# Binder edits against DndB

The target was the DNA sulfur modification protein DndB from Mesobacillus maritimus.

Target sequence: MKTHHTSSMHSMTFIPVPELAHLFSEGKIKLREVCPAHVKSLKHYILNNLEQKQVFLSPLIAHVDAGNVHDWKKEDLSMIDGSHRIKAIVQLNEILKLKSKGEDLYQKREREALLNILEDSAIPIQLYSGLPLKNQNQLYLDINALEQQISTIKKSLSGKKKKGQTDQSNPWTISLARQEPGA

Starting minibinder: MSLLELLRQLLQQAKEPFGIEPDQVEELERRLQEMREDAEEVDKTGDLAGPAEIVRRAWRFVFEVVQRR

Predicted structure:
């Protein structure tokens, strides 16, 4: 059916970490409620994978409130999915910019190398426009419910012996196995 | 723009940041083409969660291909 135009419903691109942090610092990103424990787990995952010089995260999902998905960086964004990932990235970016107490030259070089890798990273983002708030909330609930169903299936298949695996902060595991209701 | 076209744009943007080689691009294009029917069905249904699922599936292909190194 071609009467539905998709040009203004959604778009997809990448957001570099420095731009994400900048938009967040200007108050342009409205987050949903986050669980601090999940944010901490994501920070550990990201940090551990920065040493491999690549960080893969599930795509962010946002609504461009003013409707202009093509100029979305100048607009306010309401997050539908990815609030924990944004919080983790922003917090880790701030931590890596600050000299640690008692930091020696080797630690400084290591911190700066990790910062460079993080700031060279980008995250896929899906952008929606024209969604009433109720539809944004329903999409949030649908995404969260789907991820919880997938987590339940994985636990059943594994025999529920791997209770510690969800603590590994793997973005695919976290994205598929989110267990906090408020995420 | 169709969901499949958006995914191809995402792949193009991912090539340089993730060091995707030409043979890996060919594999990713084949996997995206295998998703064609699912992507077209999602475009027709208007289901808001469907596009998100398709994009996550495609991005997982990128992750798997890059991780083989």
């Amino acid at each position: 059916m071609k009467t539905h135009h998709t040009s203004s419903m959604h778009s997809m691109t990448f957001i570099p970490v420095p731009e994400l942090a900048h938009l967040f610092s200007e108050g342009k990103i409205k987050l949903r409620e986050v669980c601090p424990a999940h944010v901490k787990s994501l920070k550990h995952y990201i940090l551990n994978n920065l040493e491999q010089k690549q960080v893969f995260l599930s795509p962010l999902i946002a609504h461009v409130d003013a409707g202009n998905v093509h100029d979305w960086k100048k607009e306010d964004l309401s997050m539908i999915d990815g609030s924990h990932r944004i919080k983790a990235i922003v917090q880790l970016n701030e931590i890596l910019k600050l000299k640690s107490k008692g930091e020696d030259l080797y630690q400084k070089r290591e911190r700066e190398a990790l910062l460079n890798i993080l700031e060279d990273s980008a995250i896929p983002i899906q952008l929606y426009s024209g969604l009433p708030l109720k539809n944004q909330n329903q999409l949030y609930l649908d995404i969260n419910a789907l991820e919880q169903q997938i987590s339940t299936i994985k636990k059943s298949l594994s025999g529920k012996k791997k209770k510690g695996q969800t603590d590994q902060s793997n973005p695919w595991t976290i994205s598929l196995a989110r267990q906090e209701p408020g995420a | 723009m169709s969901l499949l076209e958006l995914l191809r744009q995402l792949l193009q943007q991912a090539k340089e940041p993730f060091g995707i080689e030409p043979d890996q691009v060919e594999e990713l294009e084949r996997r995206l083409q295998e998703m064609r029917e699912d992507a077209e069905e999602v475009d027709k249904t208007g289901d808001l969660a469907g596009p998100a699922e398709i994009v996550r599936r495609a991005w997982r292909f990128v992750f798997e291909v890059v991780q083989r190194r």

All structures and effects on binding were computed predictions, not measurements.

## 1. L10S, R56Q, V66L

In the starting design, the first baseline, binder L10 rested against target M12, T13 and F14, R56 formed salt bridges with target D81 and E147, and V66 touched target F56. The predicted effect of the edits on binding was negative. No reliable pose emerged, possibly because a hydrophobic contact and the charge pairing were removed together.

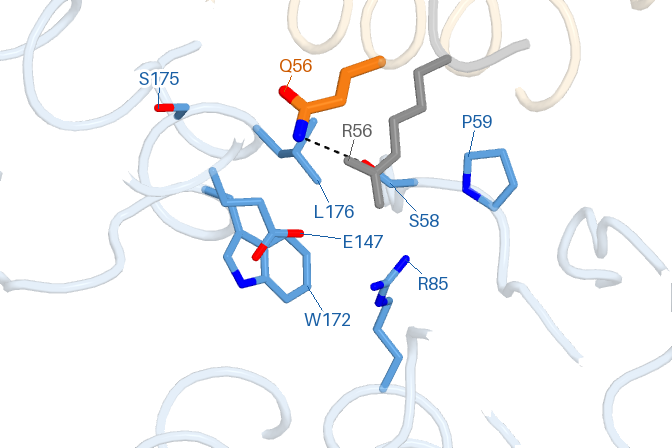
R56Q near target R85 and E147, with the old side chain gray, the new one orange and target residues blue. Throughout, dashed lines are the polar contacts of just the one model drawn; a bond that most other predictions lack is treated as absent in the text.

## 2. L10I, F18L

Binder L10 lay along target M12 to F14, and F18 met target F14 and F56. Predicted binding under these edits was impaired. The binder could not be placed confidently. Both edits kept hydrophobic character, suggesting that shape also mattered.

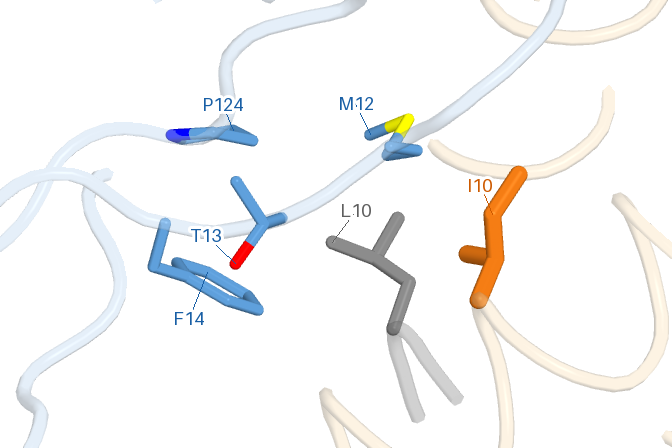
L10I with target M12, T13, F14 and P124.

## 3. M35F, E53V, F63H

Binder M35 had no stable target contact, E53 grazed target L146, and F63 lay against target F56 and W172. With these edits included, the binder was predicted to outbind the baseline, and all were carried forward. H63 kept only target F56, while F35 and V53 made no lasting contact. The contacts did not explain the gain.

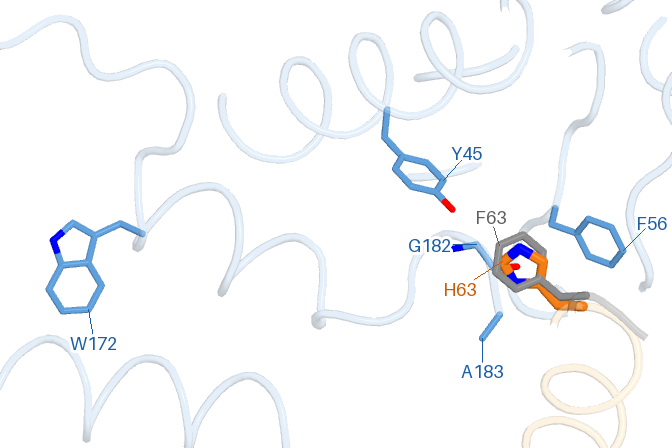
F63H with target Y45, F56 and W172.

## 4. P17V, P51Q, R60E

Binder P17 and R60 made no consistent target contact, and P51 brushed target H10, Q126 and Y128. For this variant, binding was expected to increase, and it became the baseline. V17 reached target F14, Q51 hydrogen-bonded to target Y128, and E60 skimmed target N170 to W172. The new contacts may have helped, as may removing helix-straining prolines.

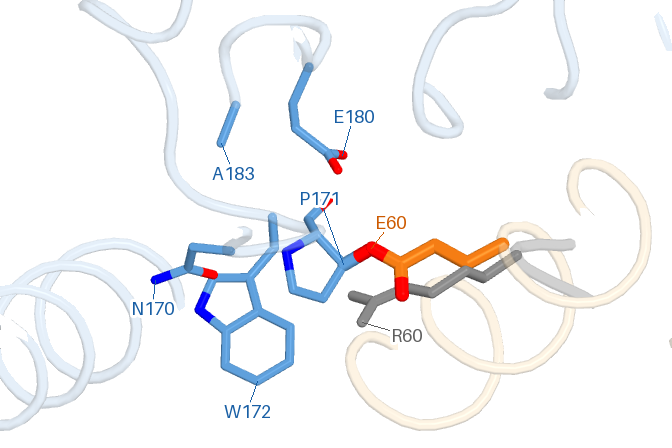
R60E with target N170, P171 and W172.

## 5. L48P, V55I, W59H

Binder L48 touched target L131 and L139, and V55 touched target M12, P59 and Q126. Binder W59 covered target F14, F56, P59 and P124 and hydrogen-bonded to the target L57 backbone. The predicted effect on binding was strongly negative. No dependable pose was found. The smaller, more polar histidine probably could not fill the tryptophan's site, although the other edits may have contributed.

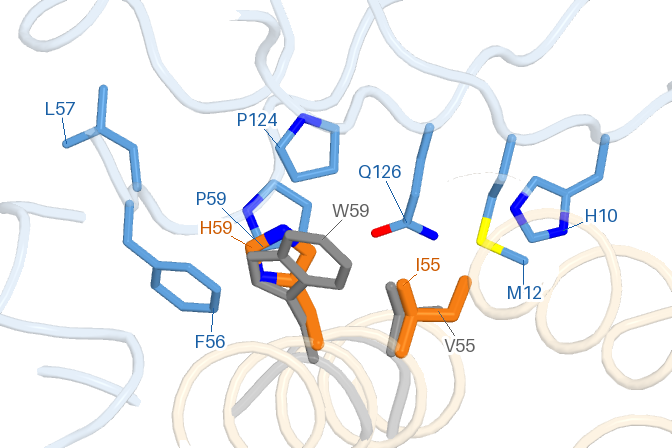
W59H and V55I, laid onto the baseline pose, with target M12, F56, P59 and P124.

## 6. L10I, A14M, H63L

Binder L10 spanned target M12 to F14, A14 faced target F14, and H63 met target F56. Modelled binding under these edits was impaired. M14 and L63 kept their partners, but I10 held only target M12. The pose shifted, and binder Q13 lost its hydrogen bond to target T13. Altered side-chain shapes may have pushed helix 1 out of position.

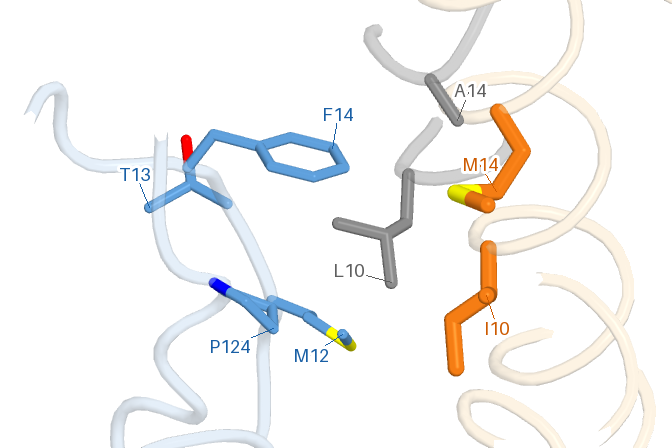
L10I and A14M with target M12, T13 and F14.

## 7. L7Q, Q67L

Binder L7 sat against target M12, whereas Q67 had no regular partner. With these edits, the binder was predicted to underperform the baseline by a wide margin. Q7 left the methionine, and L67 only grazed target N170 and W172. Losing the hydrophobic contact at position 7 was the likelier cause.

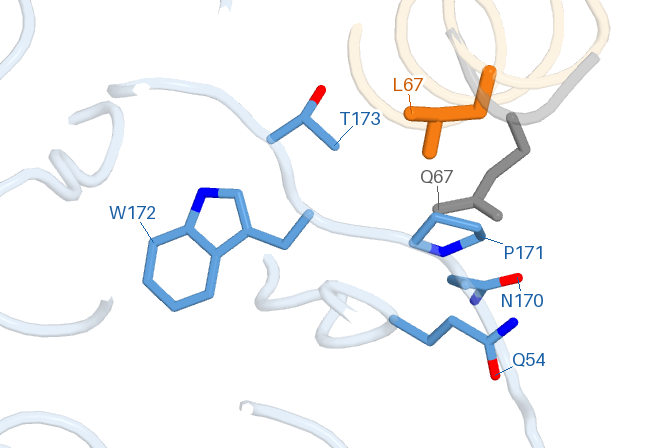
Q67L with target Q54, N170 and W172.

## 8. T45I, Q51A, E60D

Binder T45 made no stable target contact, Q51 hydrogen-bonded to target Y128, and E60 lightly touched target N170 to W172. Binding of this variant was expected to decrease. Neither I45 nor D60 engaged the target, and A51 merely brushed it. Alanine's inability to bond with the tyrosine plausibly contributed.

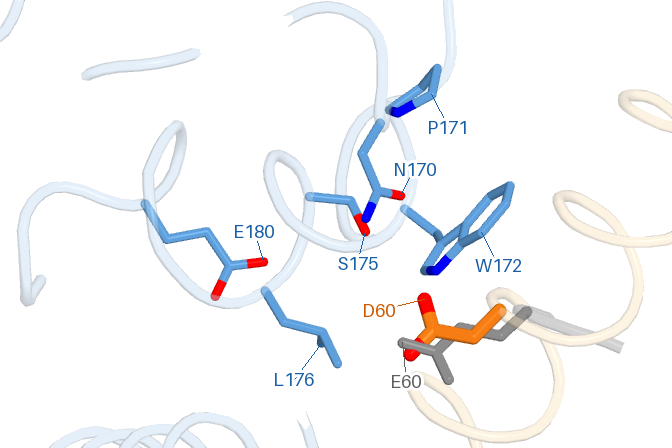
E60D with target N170, P171 and W172.

## 9. L7R, L10A, V17I

Binder L7, L10 and V17 together covered the target strand from M12 to F14. The computed effect of the edits on binding was strongly negative. The pose became uncertain. Replacing one leucine with a charge and shortening the other probably removed much of helix 1's hydrophobic face.

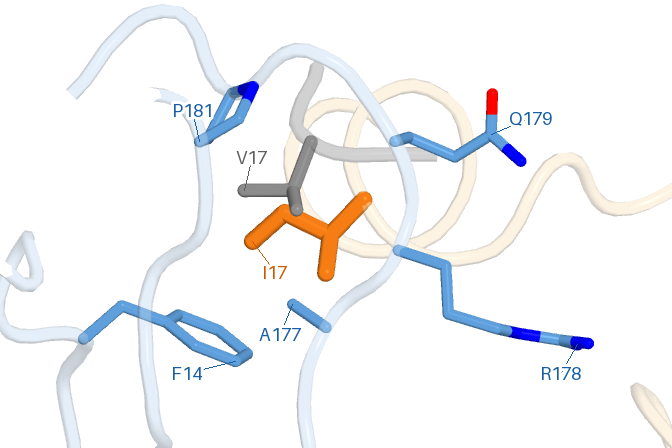
V17I with target F14, R178 and Q179.

## 10. L3I, L6N, Q13K

Binder L3 grazed target H10 and M12, and L6 pressed against both. Binder Q13 touched target F14 and hydrogen-bonded to target T13 and the M12 backbone. Predicted binding under these edits was impaired. I3 remained peripheral, N6 bonded to the target H10 backbone, and K13 still bonded to target T13. However, the pose moved, and binder L10, A14 and F18 all left target F14. The polar contacts apparently did not compensate.

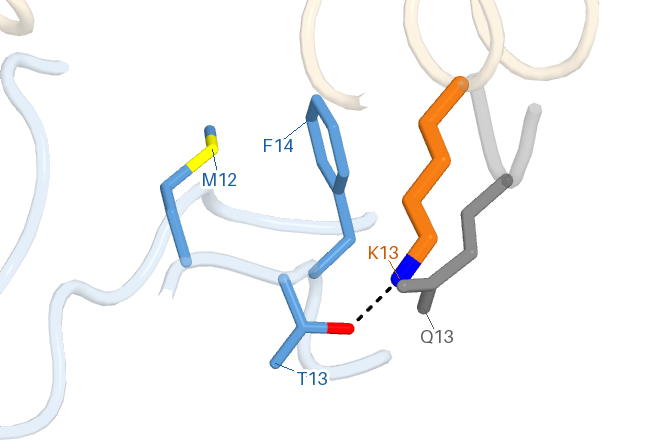
Q13K with target M12, T13 and F14.

## 11. L10Y, L48P, V53I

Binder L10 contacted target M12 to F14, L48 contacted target L131 and L139, and V53 had settled against target L146. With these edits, the binder was predicted to underperform the baseline. Y10 exchanged target T13 for P124, P48 gained target Y128 but lost L131, and I53 only skimmed target L146. The original side chains probably fitted these surfaces more closely.

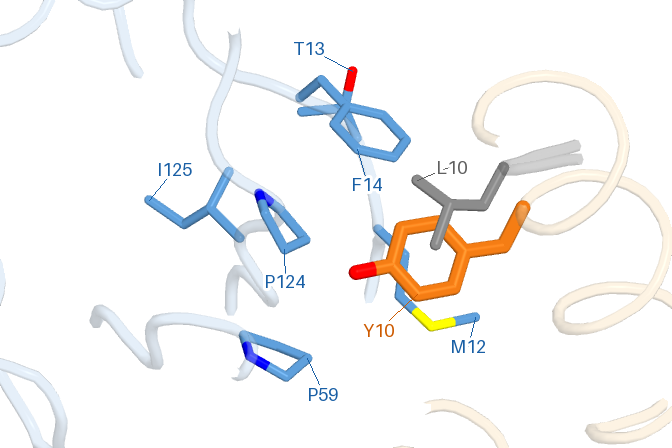
L10Y with target M12, T13, F14 and P124.

## 12. L6T, R56Y, E60W

Binder L6 touched target H10 and M12, R56 paired with target D81 and E147, and E60 lay at the interface edge. Binding of this variant was expected to decrease. T6 met target S11 and M12, Y56 met target P59, and W60 met target W172 and S175. The added aromatic packing seemingly did not replace the salt bridges.

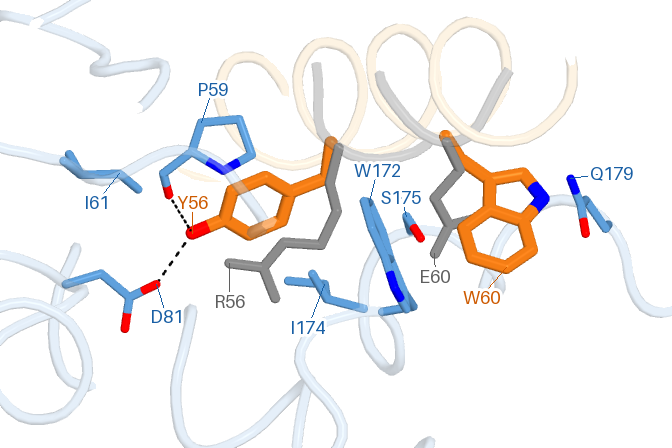
R56Y and E60W with target P59, D81, W172 and S175.

## 13. A14W, Q51M

Binder A14 faced target F14, and Q51 bonded to target Y128. The predicted effect on binding was strongly negative. M51 touched target H10 and lost the hydrogen bond. W14 still contacted target F14, but binder W59 no longer did, and binder Q13 lost its bond to target T13. The bulky new ring may have crowded out its neighbours.

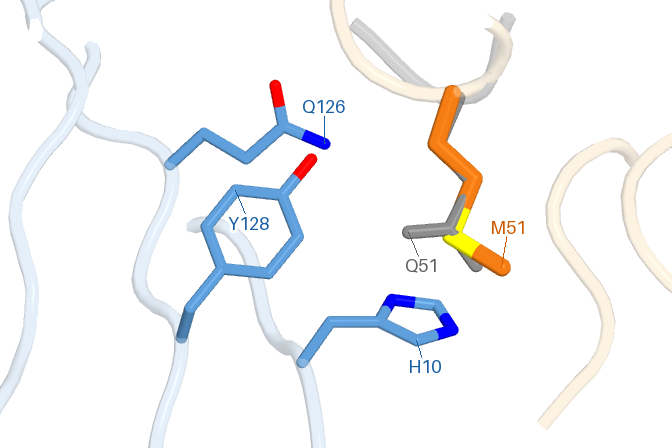
Q51M with target H10, Q126 and Y128.

## 14. L6A, L10T, R56M

Binder L6 and L10 lined the target strand between H10 and F14, and R56 bridged target D81 and E147. Modelled binding under these edits was severely impaired. A6 and M56 made only glancing contacts, while T10 retained only target M12, bonding to its backbone. Binder W59 also lost target F56 and its bond to the target L57 backbone. Reduced packing and the missing charge probably both contributed.

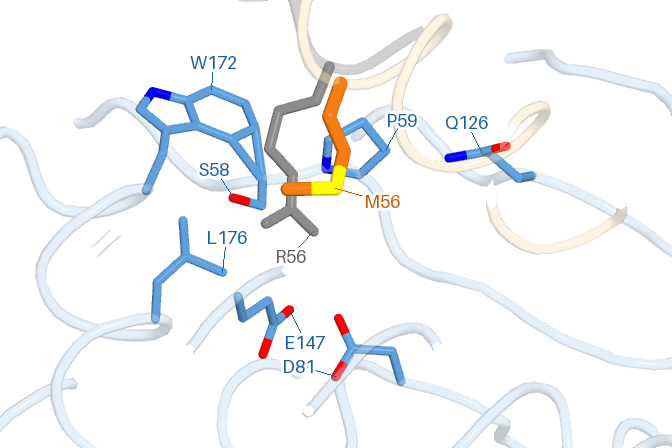
R56M with target P59, D81, Q126 and E147.

## 15. F18Y, K44G

Binder F18 lay against target F14 and F56, while K44, in helix 2, had no consistent target contact. With these edits, the binder was predicted to outbind the baseline by a wide margin, and both were carried forward. Y18 kept the same aromatic partners, and G44 stayed off the target. Binder L6 gained target S11, and V17 gained target A122. Helix 1 may have seated better, but these small changes did not explain the size of the gain or show which edit produced it.

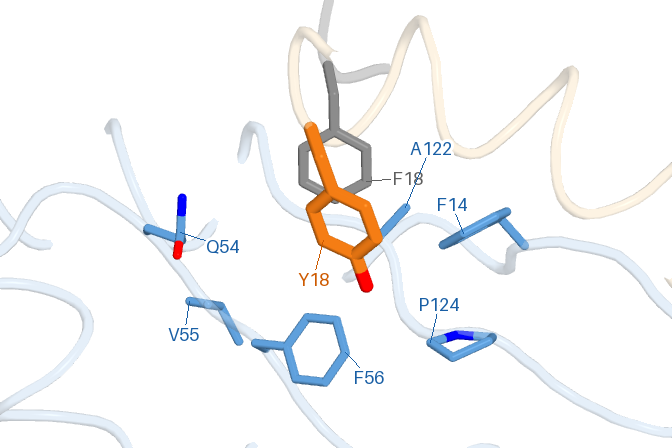
F18Y with target F14, F56 and A122.

## 16. L7Y, L48A

Binder L7 touched target M12, and L48 nestled among target Y128, L131 and L139. Binding of this variant was expected to decrease sharply. Y7 lost the methionine. A48 made a backbone hydrogen bond to target Y128 but no longer reached target L131. Each leucine probably supplied a fit that its replacement lacked.

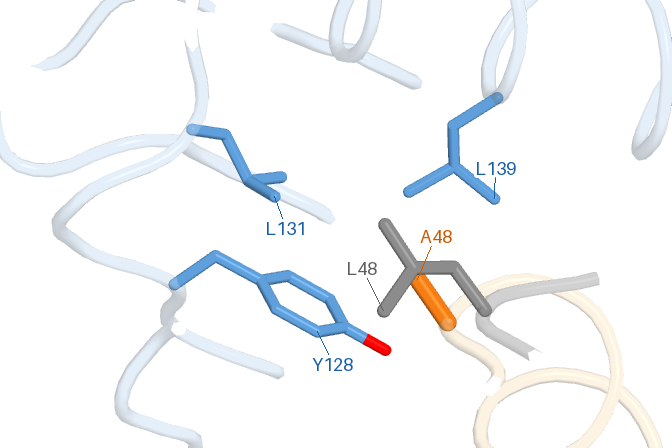
L48A with target Y128, L131 and L139.

## 17. Q13R, E60T

Binder Q13 hydrogen-bonded to target T13 and touched target F14, while E60 no longer had a stable contact. The predicted effect on binding was strongly negative. T60 reached target S175, and R13 kept target F14 but lost the hydrogen bond. Binder L10, A14 and V17 also shed contacts, suggesting that the longer arginine disturbed helix 1.

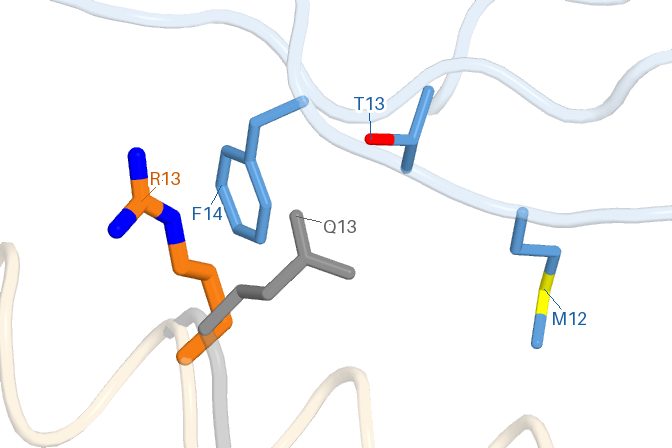
Q13R with target M12, T13 and F14.

## Final design and target preferences

Variant 15 was the best overall, with a confidently modelled interface and far better predicted binding than the start. It carried P17V, F18Y, M35F, K44G, P51Q, E53V, R60E and F63H.

Final sequence: MSLLELLRQLLQQAKEVYGIEPDQVEELERRLQEFREDAEEVDGTGDLAGQAVIVRRAWEFVHEVVQRR

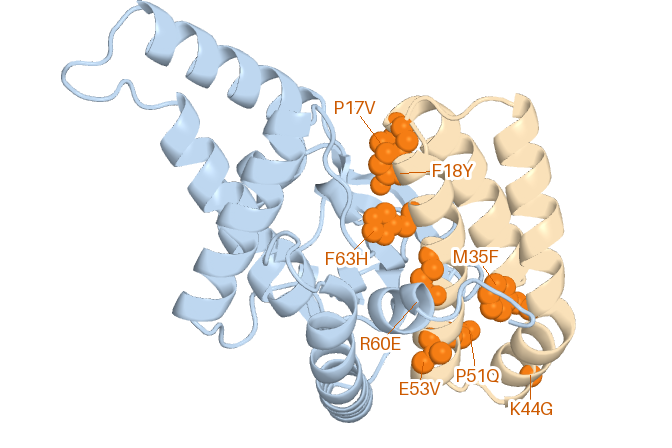
The final complex, with the target pale blue, the binder pale orange and side chains differing from the start as orange spheres.

Because every variant combined edits, preferences at single positions remained inferences. On binder helix 1, the predictions favored leucines at 6, 7 and 10 along target H10 to F14, and glutamine at 13 to bond with target T13. Around target F14, they favored a small alanine at binder position 14, valine at 17 and an aromatic ring at 18, with tyrosine in the best design.

On binder helix 3, they favored leucine at 48 against target Y128, L131 and L139, glutamine at 51 to bond with target Y128, and arginine at 56 for target D81 and E147, despite the nearby positive charge of target R85. Binder W59, flanked by V55, filled the hydrophobic site formed by target F14, F56, P59 and P124, while binder V62, H63 and V66 further covered target F56.

The predictions disfavored variants that shrank or reshaped the interface leucines, added bulk at binder position 14, placed a positive charge at 13, or removed the hydrogen-bonding side chain at 51, the charge at 56 or the tryptophan at 59. New contacts near target W172 and S175 did not offset such changes.